# Editing an antibody Fv against DNA polymerase III subunit chi

The target is DNA polymerase III subunit chi from Pseudomonadota: MTQVDFYILDDKARINRYSLACRLTEKIYHQGRRVFIHTVSADEARHMERLLWTFRQGSFIPHGLLGSADATTTPVIIGSSGDAGEEQDVLINLAPEVPNFFSRFSRVAELIDREPEVKRSGRERFRFYRNRGYPMNTHNIDL

The starting Fv, with heavy (HC) and light (LC) chains each numbered sequentially: VH: QVQLVQSGAEVKKPGASVKVSCKASGYTITDNDIHWVRQAPGQGLEWMGEIDPEKGTTNYNEKFKSRVTMTRDTSTSTVYMELSSLRSEDTAVYYCARLGFDPADSLWGQGTTVTVSS VL: DIQMTQSPSSLSASVGDRVTITCRASQGINNMLAWYQQKPGKAPKLLIYSNSKLQTGVPSRFSGSGSGTDFTFTISSLQPEDIATYYCQQYGSSVVTFGQGTKLEIK

Co-folded model of the target and the binder:
């Protein structure tokens, strides 16, 4: 059953949810796992693609956009549609709603920063998983 | 500073209603759900329900569902809890609070004493 | 509703003692458990959330542990200012419930 982890940046955090996504992706990639990053828009997906190249000097995480990247050689895929291709390992959700395909993933990481709209949609996403009985953990981050 | 400020103490007769207010100061009331918790003298904490102040949607404890109404006024950053058909066992301190999935946002009002006596 | 059974209902201990309070949930709550301290005439104060995570500004002598349905709150070295009533609370379902409380006194 899908494991759900909420990552909540407090009001003192110096990073945002996009930077947190990069840090989590790096950690998960080094554990030998695949990551699908779900964004609300194509612009946000391109932002993440660029940010993964630049967030840490010397970082080398093979990644690409859904539909452009060869999944057999690319462990980190970024998408903004209602589709995650063949991905089923770790989902990082940056969108305001829970994607319909979430349940085929082994793990979902839900990222919340201090933007009021993100906090509000995060409460709705939290209730969604809780009311359905998914195993959940919450992580408060003050980076 | 960030706080929840509640209305003052009330004395009521059985069968009456009480409406307690809870005003957010230093933050926007729609940022968090507001819960209501009561505590009878010498007793523990009892959850009554919650309201999403942005949408106005509520979730009540079944024990109170027939007698409780929670509302909000976002223009004044205030939520309300109204309890009708009061009984002596409704004598308690009533708290509004931010509870919920982000405990780092935990915040409690000062409490409102409601006394129901004939 | 998820029932929270807290024990003991009261206890008395000396300054410097290790204090343990337990809380049992009637069903699994995904570690969505909080511990509150309440002093007379005041609102509850959050100490521990997510079972084992310390709220900002809370002294490190307070801790939480356990899993599944059985949870433990510990004060490693009791201080005079720790006189209070302590409550566990679950938020793992749409209906919030509290334990009955534990009144802690200093000998």
């Amino acid at each position: 059953m899908t494991q759900v982890d909420f990552y909540i940046l407090d009001d003192k955090a110096r990073i945002n949810r996009y930077s947190l996504a990069c840090r989590l992706t790096e950690k998960i990639y080094h554990q030998g796992r695949r990551v699908f990053i779900h964004t609300v828009s194509a612009d946000e997906a391109r932002h993440m693609e660029r940010l993964l190249w630049t967030f840490r000097q010397g970082s080398f995480i093979p990644h690409g956009l859904l539909g452009s990247a060869d999944a057999t050689t690319t462990p980190v895929i970024i998408g903004s549609s209602g589709d995650a291709g063949e991905e089923q390992d770790v989902l990082i959700n940056l969108a305001p709603e829970v994607p319909n395909f979430f349940s085929r993933f082994s793990r979902v990481a839900e990222l919340i920063d201090r933007e009021p709209e993100v906090k509000r949609s995060g409460r709705e996403r939290f209730r969604f998983y809780r009311n359905r009985g998914y195993p959940m953990n919450t992580h408060n981050i003050d980076l | 500073q960030v706080q929840l400020v509640q209305s003052g103490a009330e004395v009521k007769k059985p069968g009456a209603s009480v409406k307690v207010s809870c005003k957010a100061s230093g933050y926007t009331i729609t940022d968090n759900d507001i819960h209501w918790v009561r505590q009878a003298p010498g007793q523990g904490l009892e959850w009554m329900g919650e309201i999403d102040p942005e949408k106005g949607t509520t979730n009540y404890n079944e024990k109170f569902k027939s007698r409780v109404t929670m509302t909000r006024d976002t223009s004044t950053s205030t939520v309300y809890m109204e309890l009708s058909s009061l009984r002596s066992e409704d004598t308690a301190v009533y708290y509004c609070a931010r509870l919920g999935f982000d405990p780092a946002d935990s915040l409690w009002g000062q409490g409102t004493t409601v006394t129901v006596s004939s | 509703d998820i029932q929270m059974t807290q024990s003991p209902s009261s206890l008395s201990a000396s300054v410097g003692d290790r204090v343990t309070i337990t809380c049992r949930a009637s069903q699994g709550i995904n570690n969505m458990l909080a511990w509150y301290q309440q002093k007379p005439g005041k609102a509850p104060k959050l100490l521990i959330y997510s079972n084992s995570k310390l709220q900002t500004g809370v002294p490190s002598r307070f801790s939480g542990s356990g899993s599944g349905t059985d949870f433990t709150f510990t004060i490693s070295s009791l201080q005079p200012e720790d006189i209070a009533t302590y409550y566990c609370q679950q938020y793992g379902s749409s209906v919030v419930t509290f334990g009955q409380g534990t009144k802690l006194e200093i000998k």

All structures and changes in binding here come from computation, not measurement.

## Variant 1: HC 101 and LC 50

With asparagine in place of HC Phe101 and arginine in place of LC Ser50, predicted binding is much weaker than for the starting design, which remains the current lead.

Phe101, in CDR-H3, rests against target Ile8, Gly122, Arg123 and Phe126, while Ser50 only grazes target Thr138. The variant cannot be placed reliably. Losing a hydrophobic anchor could explain that, as could adding positive charge against an arginine-rich site.

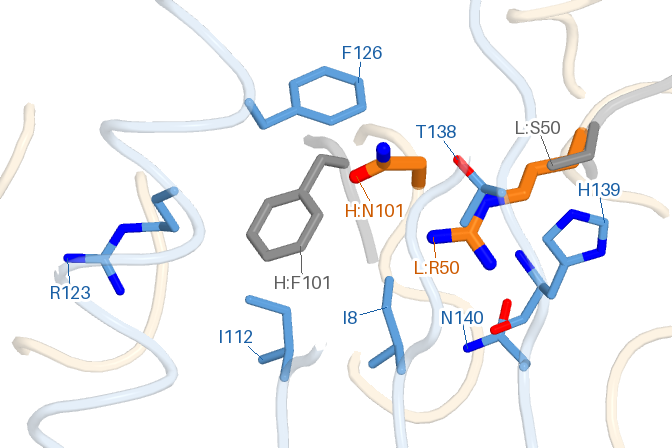
HC Phe101 to asparagine and LC Ser50 to arginine, overlaid on the earlier pose near target Ile8, Phe126 and Thr138, with old side chains gray, new ones orange and target residues blue. Dashes in these pictures mark polar contacts in a single prediction; the text counts only contacts that most of the models share.

## Variant 2: HC 32 and LC 96

Histidine in place of HC Asn32 and tyrosine in place of LC Val96 have a large positive predicted effect. This becomes the current lead.

Val96, in CDR-L3, made no lasting contact, but tyrosine reaches target Arg130, packing against it and forming a hydrogen bond. His32 skims target Arg123 much as asparagine did. Elsewhere, LC Asn30 and Asn31 engage target Asn137, while HC Glu54 loses its salt bridge to target Arg120. Tyrosine is the likelier contributor, though the edits arrive together.

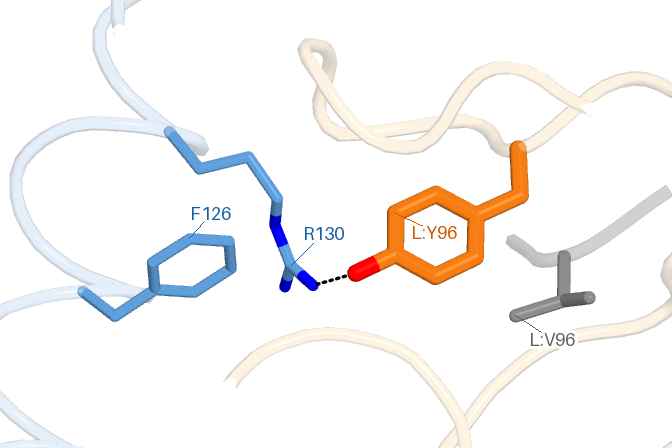
LC Val96 to tyrosine, with target Phe126 and Arg130.

## Variant 3: LC 91 and LC 93

The calculation disfavors leucine in place of LC Tyr91 combined with proline in place of LC Ser93, so neither is kept.

Leu91 retains tyrosine's glancing contact with target Phe126 and Arg130, but not with Thr138. Proline trades serine's marginal contact with Arg130 for packing on target Gly133. These small shifts don't explain the result, although proline might constrain CDR-L3 awkwardly.

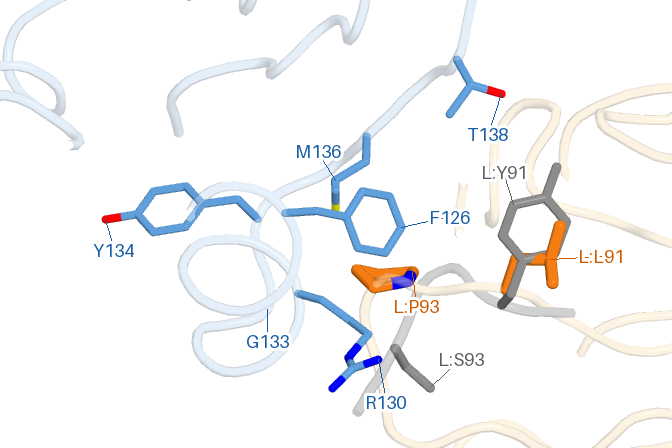
LC Tyr91 to leucine and Ser93 to proline, with target Phe126, Arg130 and Gly133.

## Variant 4: LC 32 and LC 50

Tyrosine in place of LC Met32, with threonine in place of LC Ser50, makes predicted binding far weaker. The current lead stands.

Tyr32 covers the same target residues as methionine (Phe126, Met136, Asn137 and Thr138) and hydrogen-bonds to Thr138. Thr50 packs on Thr138 but loses the hydrogen bond serine makes there in the current lead. Meanwhile, HC Glu50 loses its salt bridge to target Arg130. Perhaps the bulkier pair shifts the whole Fv.

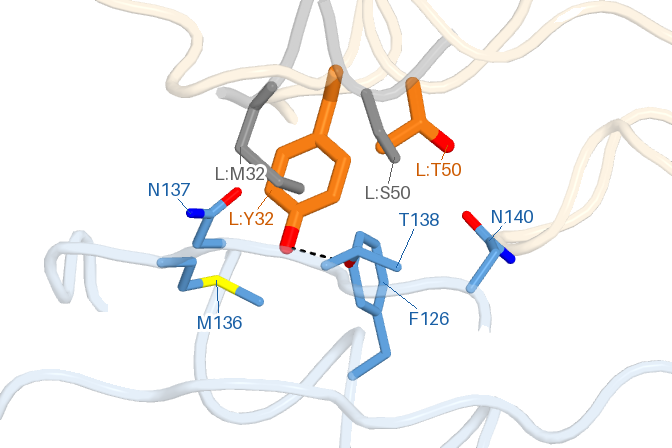
LC Met32 to tyrosine and Ser50 to threonine, with target Phe126, Met136 and Thr138.

## Variant 5: HC 52 and LC 96

For asparagine in place of HC Asp52 and leucine in place of LC Tyr96, the predicted effect is strongly negative. Both are dropped.

Asp52, in CDR-H2, forms salt bridges with target Arg123 and Arg127, despite sitting near target Glu124. Neutral asparagine hydrogen-bonds to Glu124 but gives up those bridges, apparently a poor trade. Leu96 also loses the hydrogen bond to target Arg130, so either edit could be responsible.

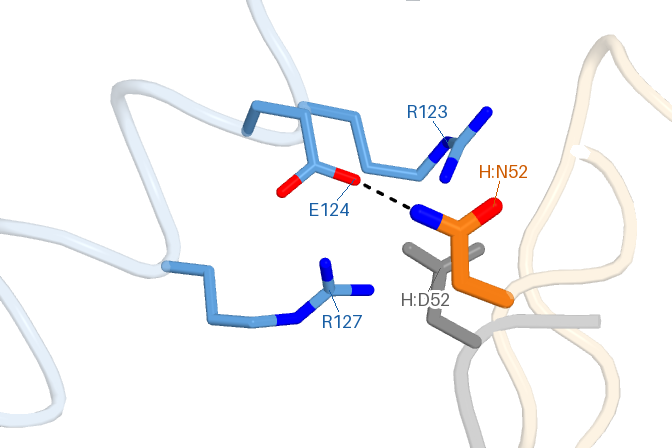
HC Asp52 to asparagine, with target Arg123, Glu124 and Arg127.

## Variant 6: HC 30 and LC 31

Predicted binding weakens with glutamate in place of HC Thr30 and histidine in place of LC Asn31, leaving the current lead unchanged.

The backbone hydrogen bond from position 30 to target Arg123 disappears, and glutamate only brushes target Arg120. His31 hydrogen-bonds to target Asn137 but loses asparagine's bond to the Thr138 backbone. HC Asp52 also lets go of Arg123. Extra negative charge seems insufficient without the geometry to pair it.

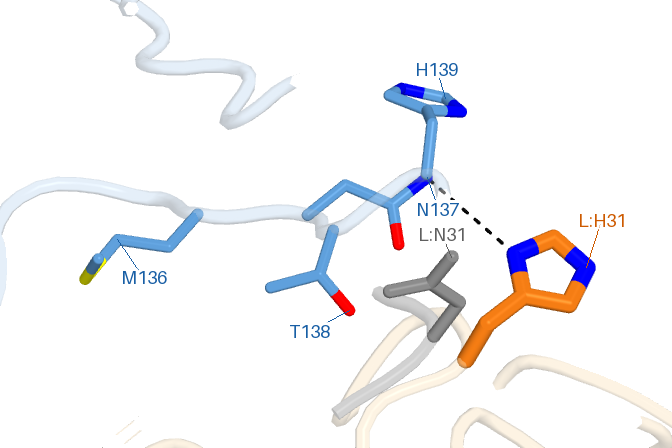
LC Asn31 to histidine, with target Asn137 and Thr138.

## Variant 7: LC 30 and LC 53

Tyrosine in place of LC Asn30 and leucine in place of LC Lys53 are disfavored by the calculation and are not kept.

Asn30, in CDR-L1, hydrogen-bonds to target Gln3 and the Met136 backbone. Tyrosine packs along target Pro135, Met136 and Asn137 without those bonds. Leu53 packs on target Asn140, which lysine hardly reached. The added packing probably fails to repay the lost polar contacts.

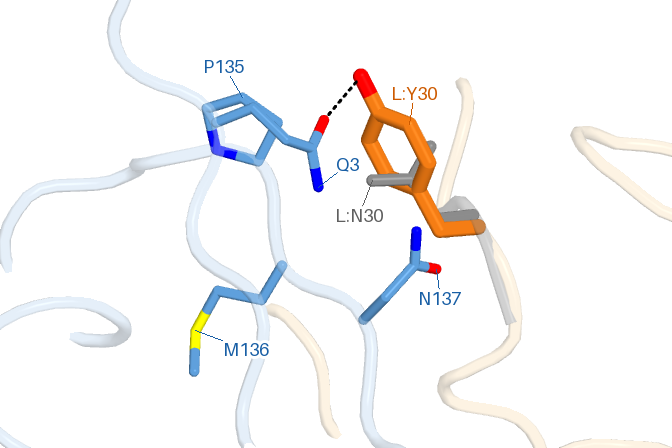
LC Asn30 to tyrosine, with target Gln3, Pro135, Met136 and Asn137.

## Variant 8: HC 52 and LC 96

Isoleucine in place of HC Asp52, together with phenylalanine in place of LC Tyr96, gives much weaker predicted binding. The current lead holds.

Isoleucine still lies against target Arg127 but cannot form salt bridges. Phenylalanine lacks tyrosine's hydroxyl and makes only faint contact with target Arg130. Both edits take polar partners away from arginines, a likely cause of the decline.

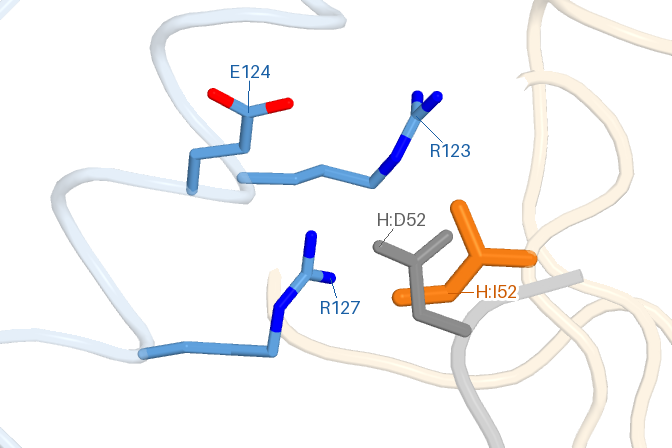
HC Asp52 to isoleucine, with target Arg123, Glu124 and Arg127.

## Variant 9: HC 105 and LC 91

The calculation strongly disfavors tyrosine in place of HC Asp105 with leucine in place of LC Tyr91, and the pair is discarded.

Asp105, in CDR-H3, only skirts target Lys119, and tyrosine finds no stable partner. Leu91 keeps just a light touch on target Arg130. These local changes hardly account for the outcome. Elsewhere, however, HC Asp33 stops packing on target Arg123 and Arg127, and HC Glu50 loses its bridge to Arg130, suggesting an indirect disturbance.

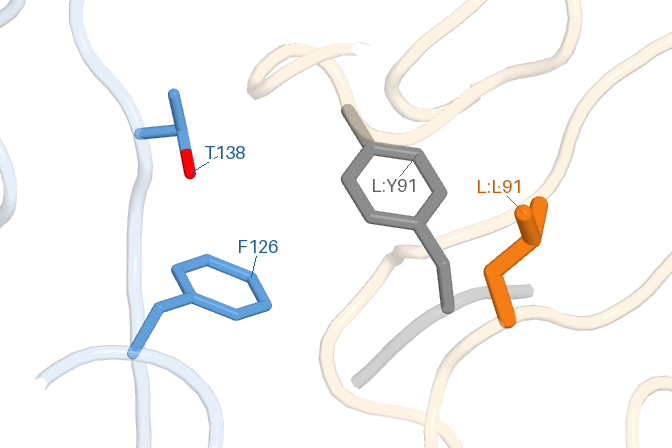
LC Tyr91 to leucine, with target Phe126 and Thr138.

## Variant 10: HC 31 and HC 101

With tyrosine in place of HC Asp31 and methionine in place of HC Phe101, the predicted effect is sharply negative. Neither edit carries forward.

In the current lead, Asp31 forms a salt bridge with target Arg120 and a backbone hydrogen bond to Arg123, while Phe101's patch also includes target Ile112. No dependable pose emerges for the variant. Flexible methionine may fill that patch poorly, but the lost charge could matter too.

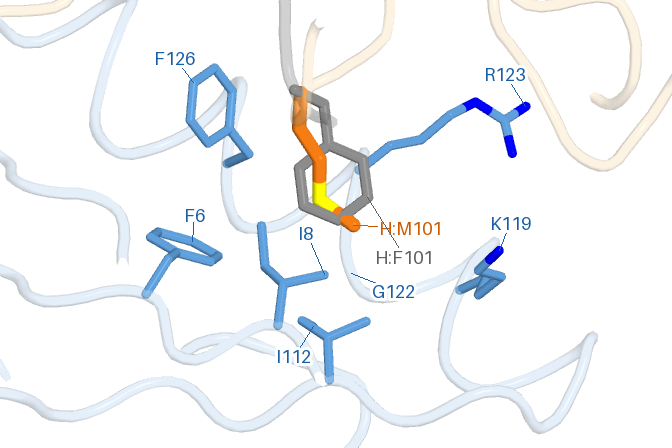
HC Phe101 to methionine, with target Ile8, Ile112, Arg123 and Phe126.

## Variant 11: HC 101 and LC 92

Valine in place of HC Phe101 and tyrosine in place of LC Gly92 weaken predicted binding greatly, so the current lead stays.

Again the pose is too uncertain to read new contacts. Valine is probably too short to span target Ile8 to Phe126. Gly92 sits just within reach of target Arg130, and a large ring there might crowd the loop.

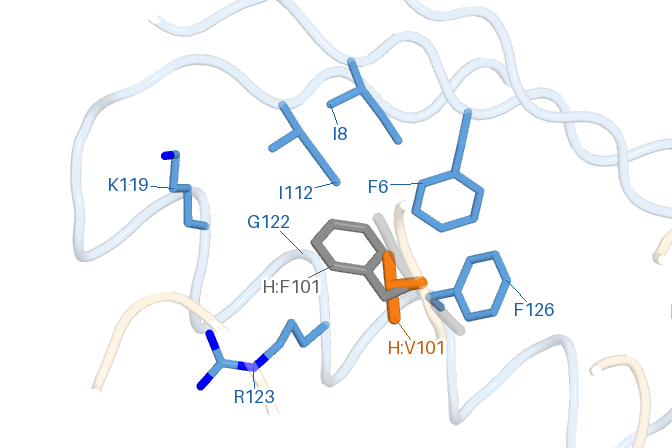
HC Phe101 to valine, with target Ile8, Ile112, Arg123 and Phe126.

## Variant 12: HC 101 and LC 29

Histidine in place of HC Phe101, alongside valine in place of LC Ile29, is heavily disfavored by the calculation. Both are set aside.

Histidine keeps the packing on target Arg123 and Phe126 but loses Ile8, Ile112 and Gly122. Val29 gives up only a marginal contact with target Met136. Taken with the other replacements at 101, this suggests that the patch needs a ring that is both large and nonpolar.

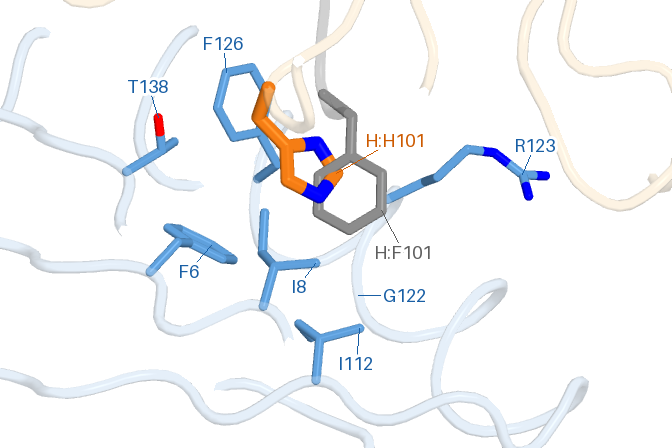
HC Phe101 to histidine, with target Ile8, Ile112, Arg123 and Phe126.

## Variant 13: HC 33 and LC 30

Predicted binding falls steeply with tryptophan in place of HC Asp33 and alanine in place of LC Asn30. The current lead is retained.

Asp33, in CDR-H1, packs against and forms salt bridges with target Arg123 and Arg127. Tryptophan keeps only the packing on Arg127. Alanine cannot reproduce asparagine's hydrogen bonds to target Gln3 and Met136. Both chains thus lose polar anchors, which plausibly explains the size of the drop.

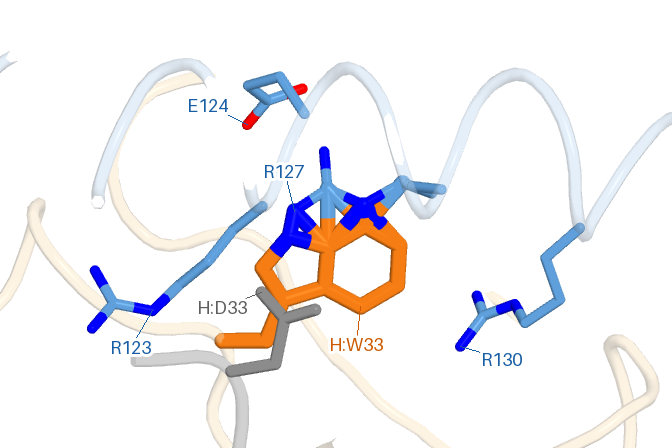
HC Asp33 to tryptophan, with target Arg123 and Arg127.

## Variant 14: HC 105 and LC 96

Glutamate in place of HC Asp105 and phenylalanine in place of LC Tyr96 have a large negative predicted effect and are not adopted.

The longer glutamate forms a salt bridge with target Lys119, but also approaches the like-charged target Asp11. Phe96 packs on target Arg130 without a hydrogen bond. As in variant 8, the missing hydroxyl is a suspect, though it is not tested alone.

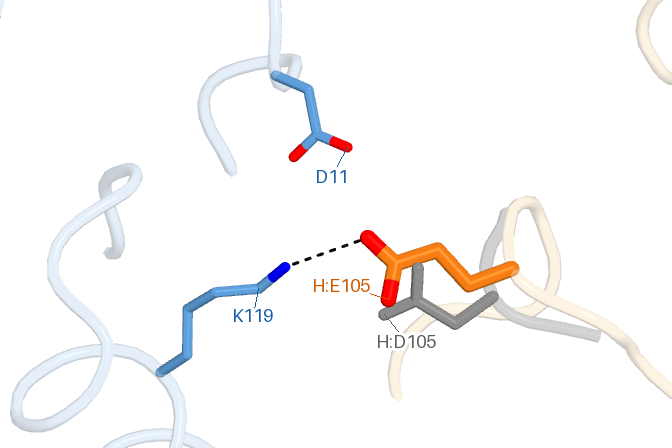
HC Asp105 to glutamate, with target Asp11 and Lys119.

## Variant 15: LC 30 and LC 96

Serine in place of LC Asn30 plus glutamine in place of LC Tyr96 yields weaker predicted binding. The current lead is unchanged.

Serine preserves the hydrogen bond to the target Met136 backbone but loses the one to Gln3, along with asparagine's packing. Glutamine scarcely meets target Arg130. Polarity alone seems insufficient without the right reach and shape.

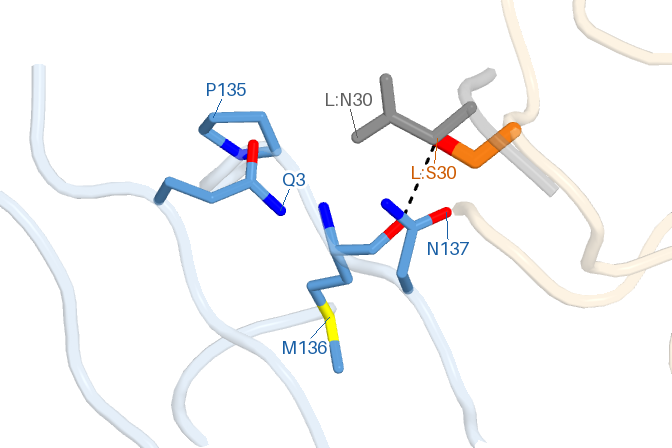
LC Asn30 to serine, with target Gln3, Met136 and Asn137.

## Variant 16: LC 51 and LC 91

Alanine in place of LC Asn51 and leucine in place of LC Tyr91 are favored by the calculation, making this the current lead.

Neither residue at 51, in CDR-L2, holds a contact with the target, and Leu91 only grazes target Phe126 and Arg130. The contacts don't explain the gain. Leu91 also appears in the disfavored variants 3 and 9, so its partner edit seems to matter, and it cannot be credited alone.

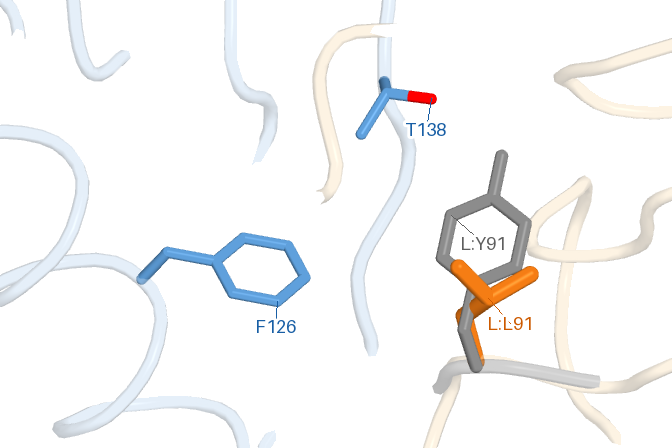
LC Tyr91 to leucine, with target Phe126 and Thr138.

## What the predictions favor

Variant 16 is the best design overall, with a confidently modelled interface and much stronger predicted binding than the start. It carries HC His32 and LC Ala51, Leu91 and Tyr96.

Its sequence is: VH: QVQLVQSGAEVKKPGASVKVSCKASGYTITDHDIHWVRQAPGQGLEWMGEIDPEKGTTNYNEKFKSRVTMTRDTSTSTVYMELSSLRSEDTAVYYCARLGFDPADSLWGQGTTVTVSS VL: DIQMTQSPSSLSASVGDRVTITCRASQGINNMLAWYQQKPGKAPKLLIYSASKLQTGVPSRFSGSGSGTDFTFTISSLQPEDIATYYCQQLGSSVYTFGQGTKLEIK

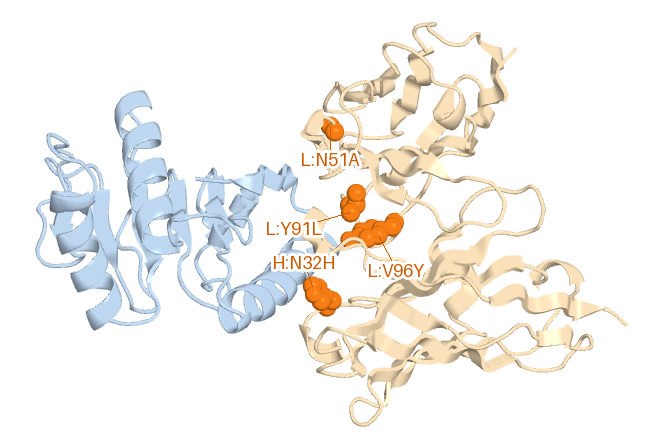
The final complex, with the target pale blue, the binder pale orange and side chains that differ from the start as orange spheres.

The predictions favor acidic side chains facing the target's helical arginines: HC Asp33 and Asp52 for Arg123 and Arg127, and HC Glu50 for Arg130. At LC 96 they favor tyrosine, which both packs on Arg130 and hydrogen-bonds to it. At HC 101 they favor phenylalanine, filling the patch between target Ile8 and Phe126.

Along target Met136 to Thr138, the preference is for compact hydrogen-bonding residues at LC 30, 31 and 50, with flexible LC Met32 supplying the packing.

Since every edit is tested in a pair, these preferences are inferences. They argue against neutralizing the aspartates at HC 33 and 52, shrinking or polarizing HC Phe101, removing the LC Tyr96 hydroxyl, and trading light-chain hydrogen bonds for bulk.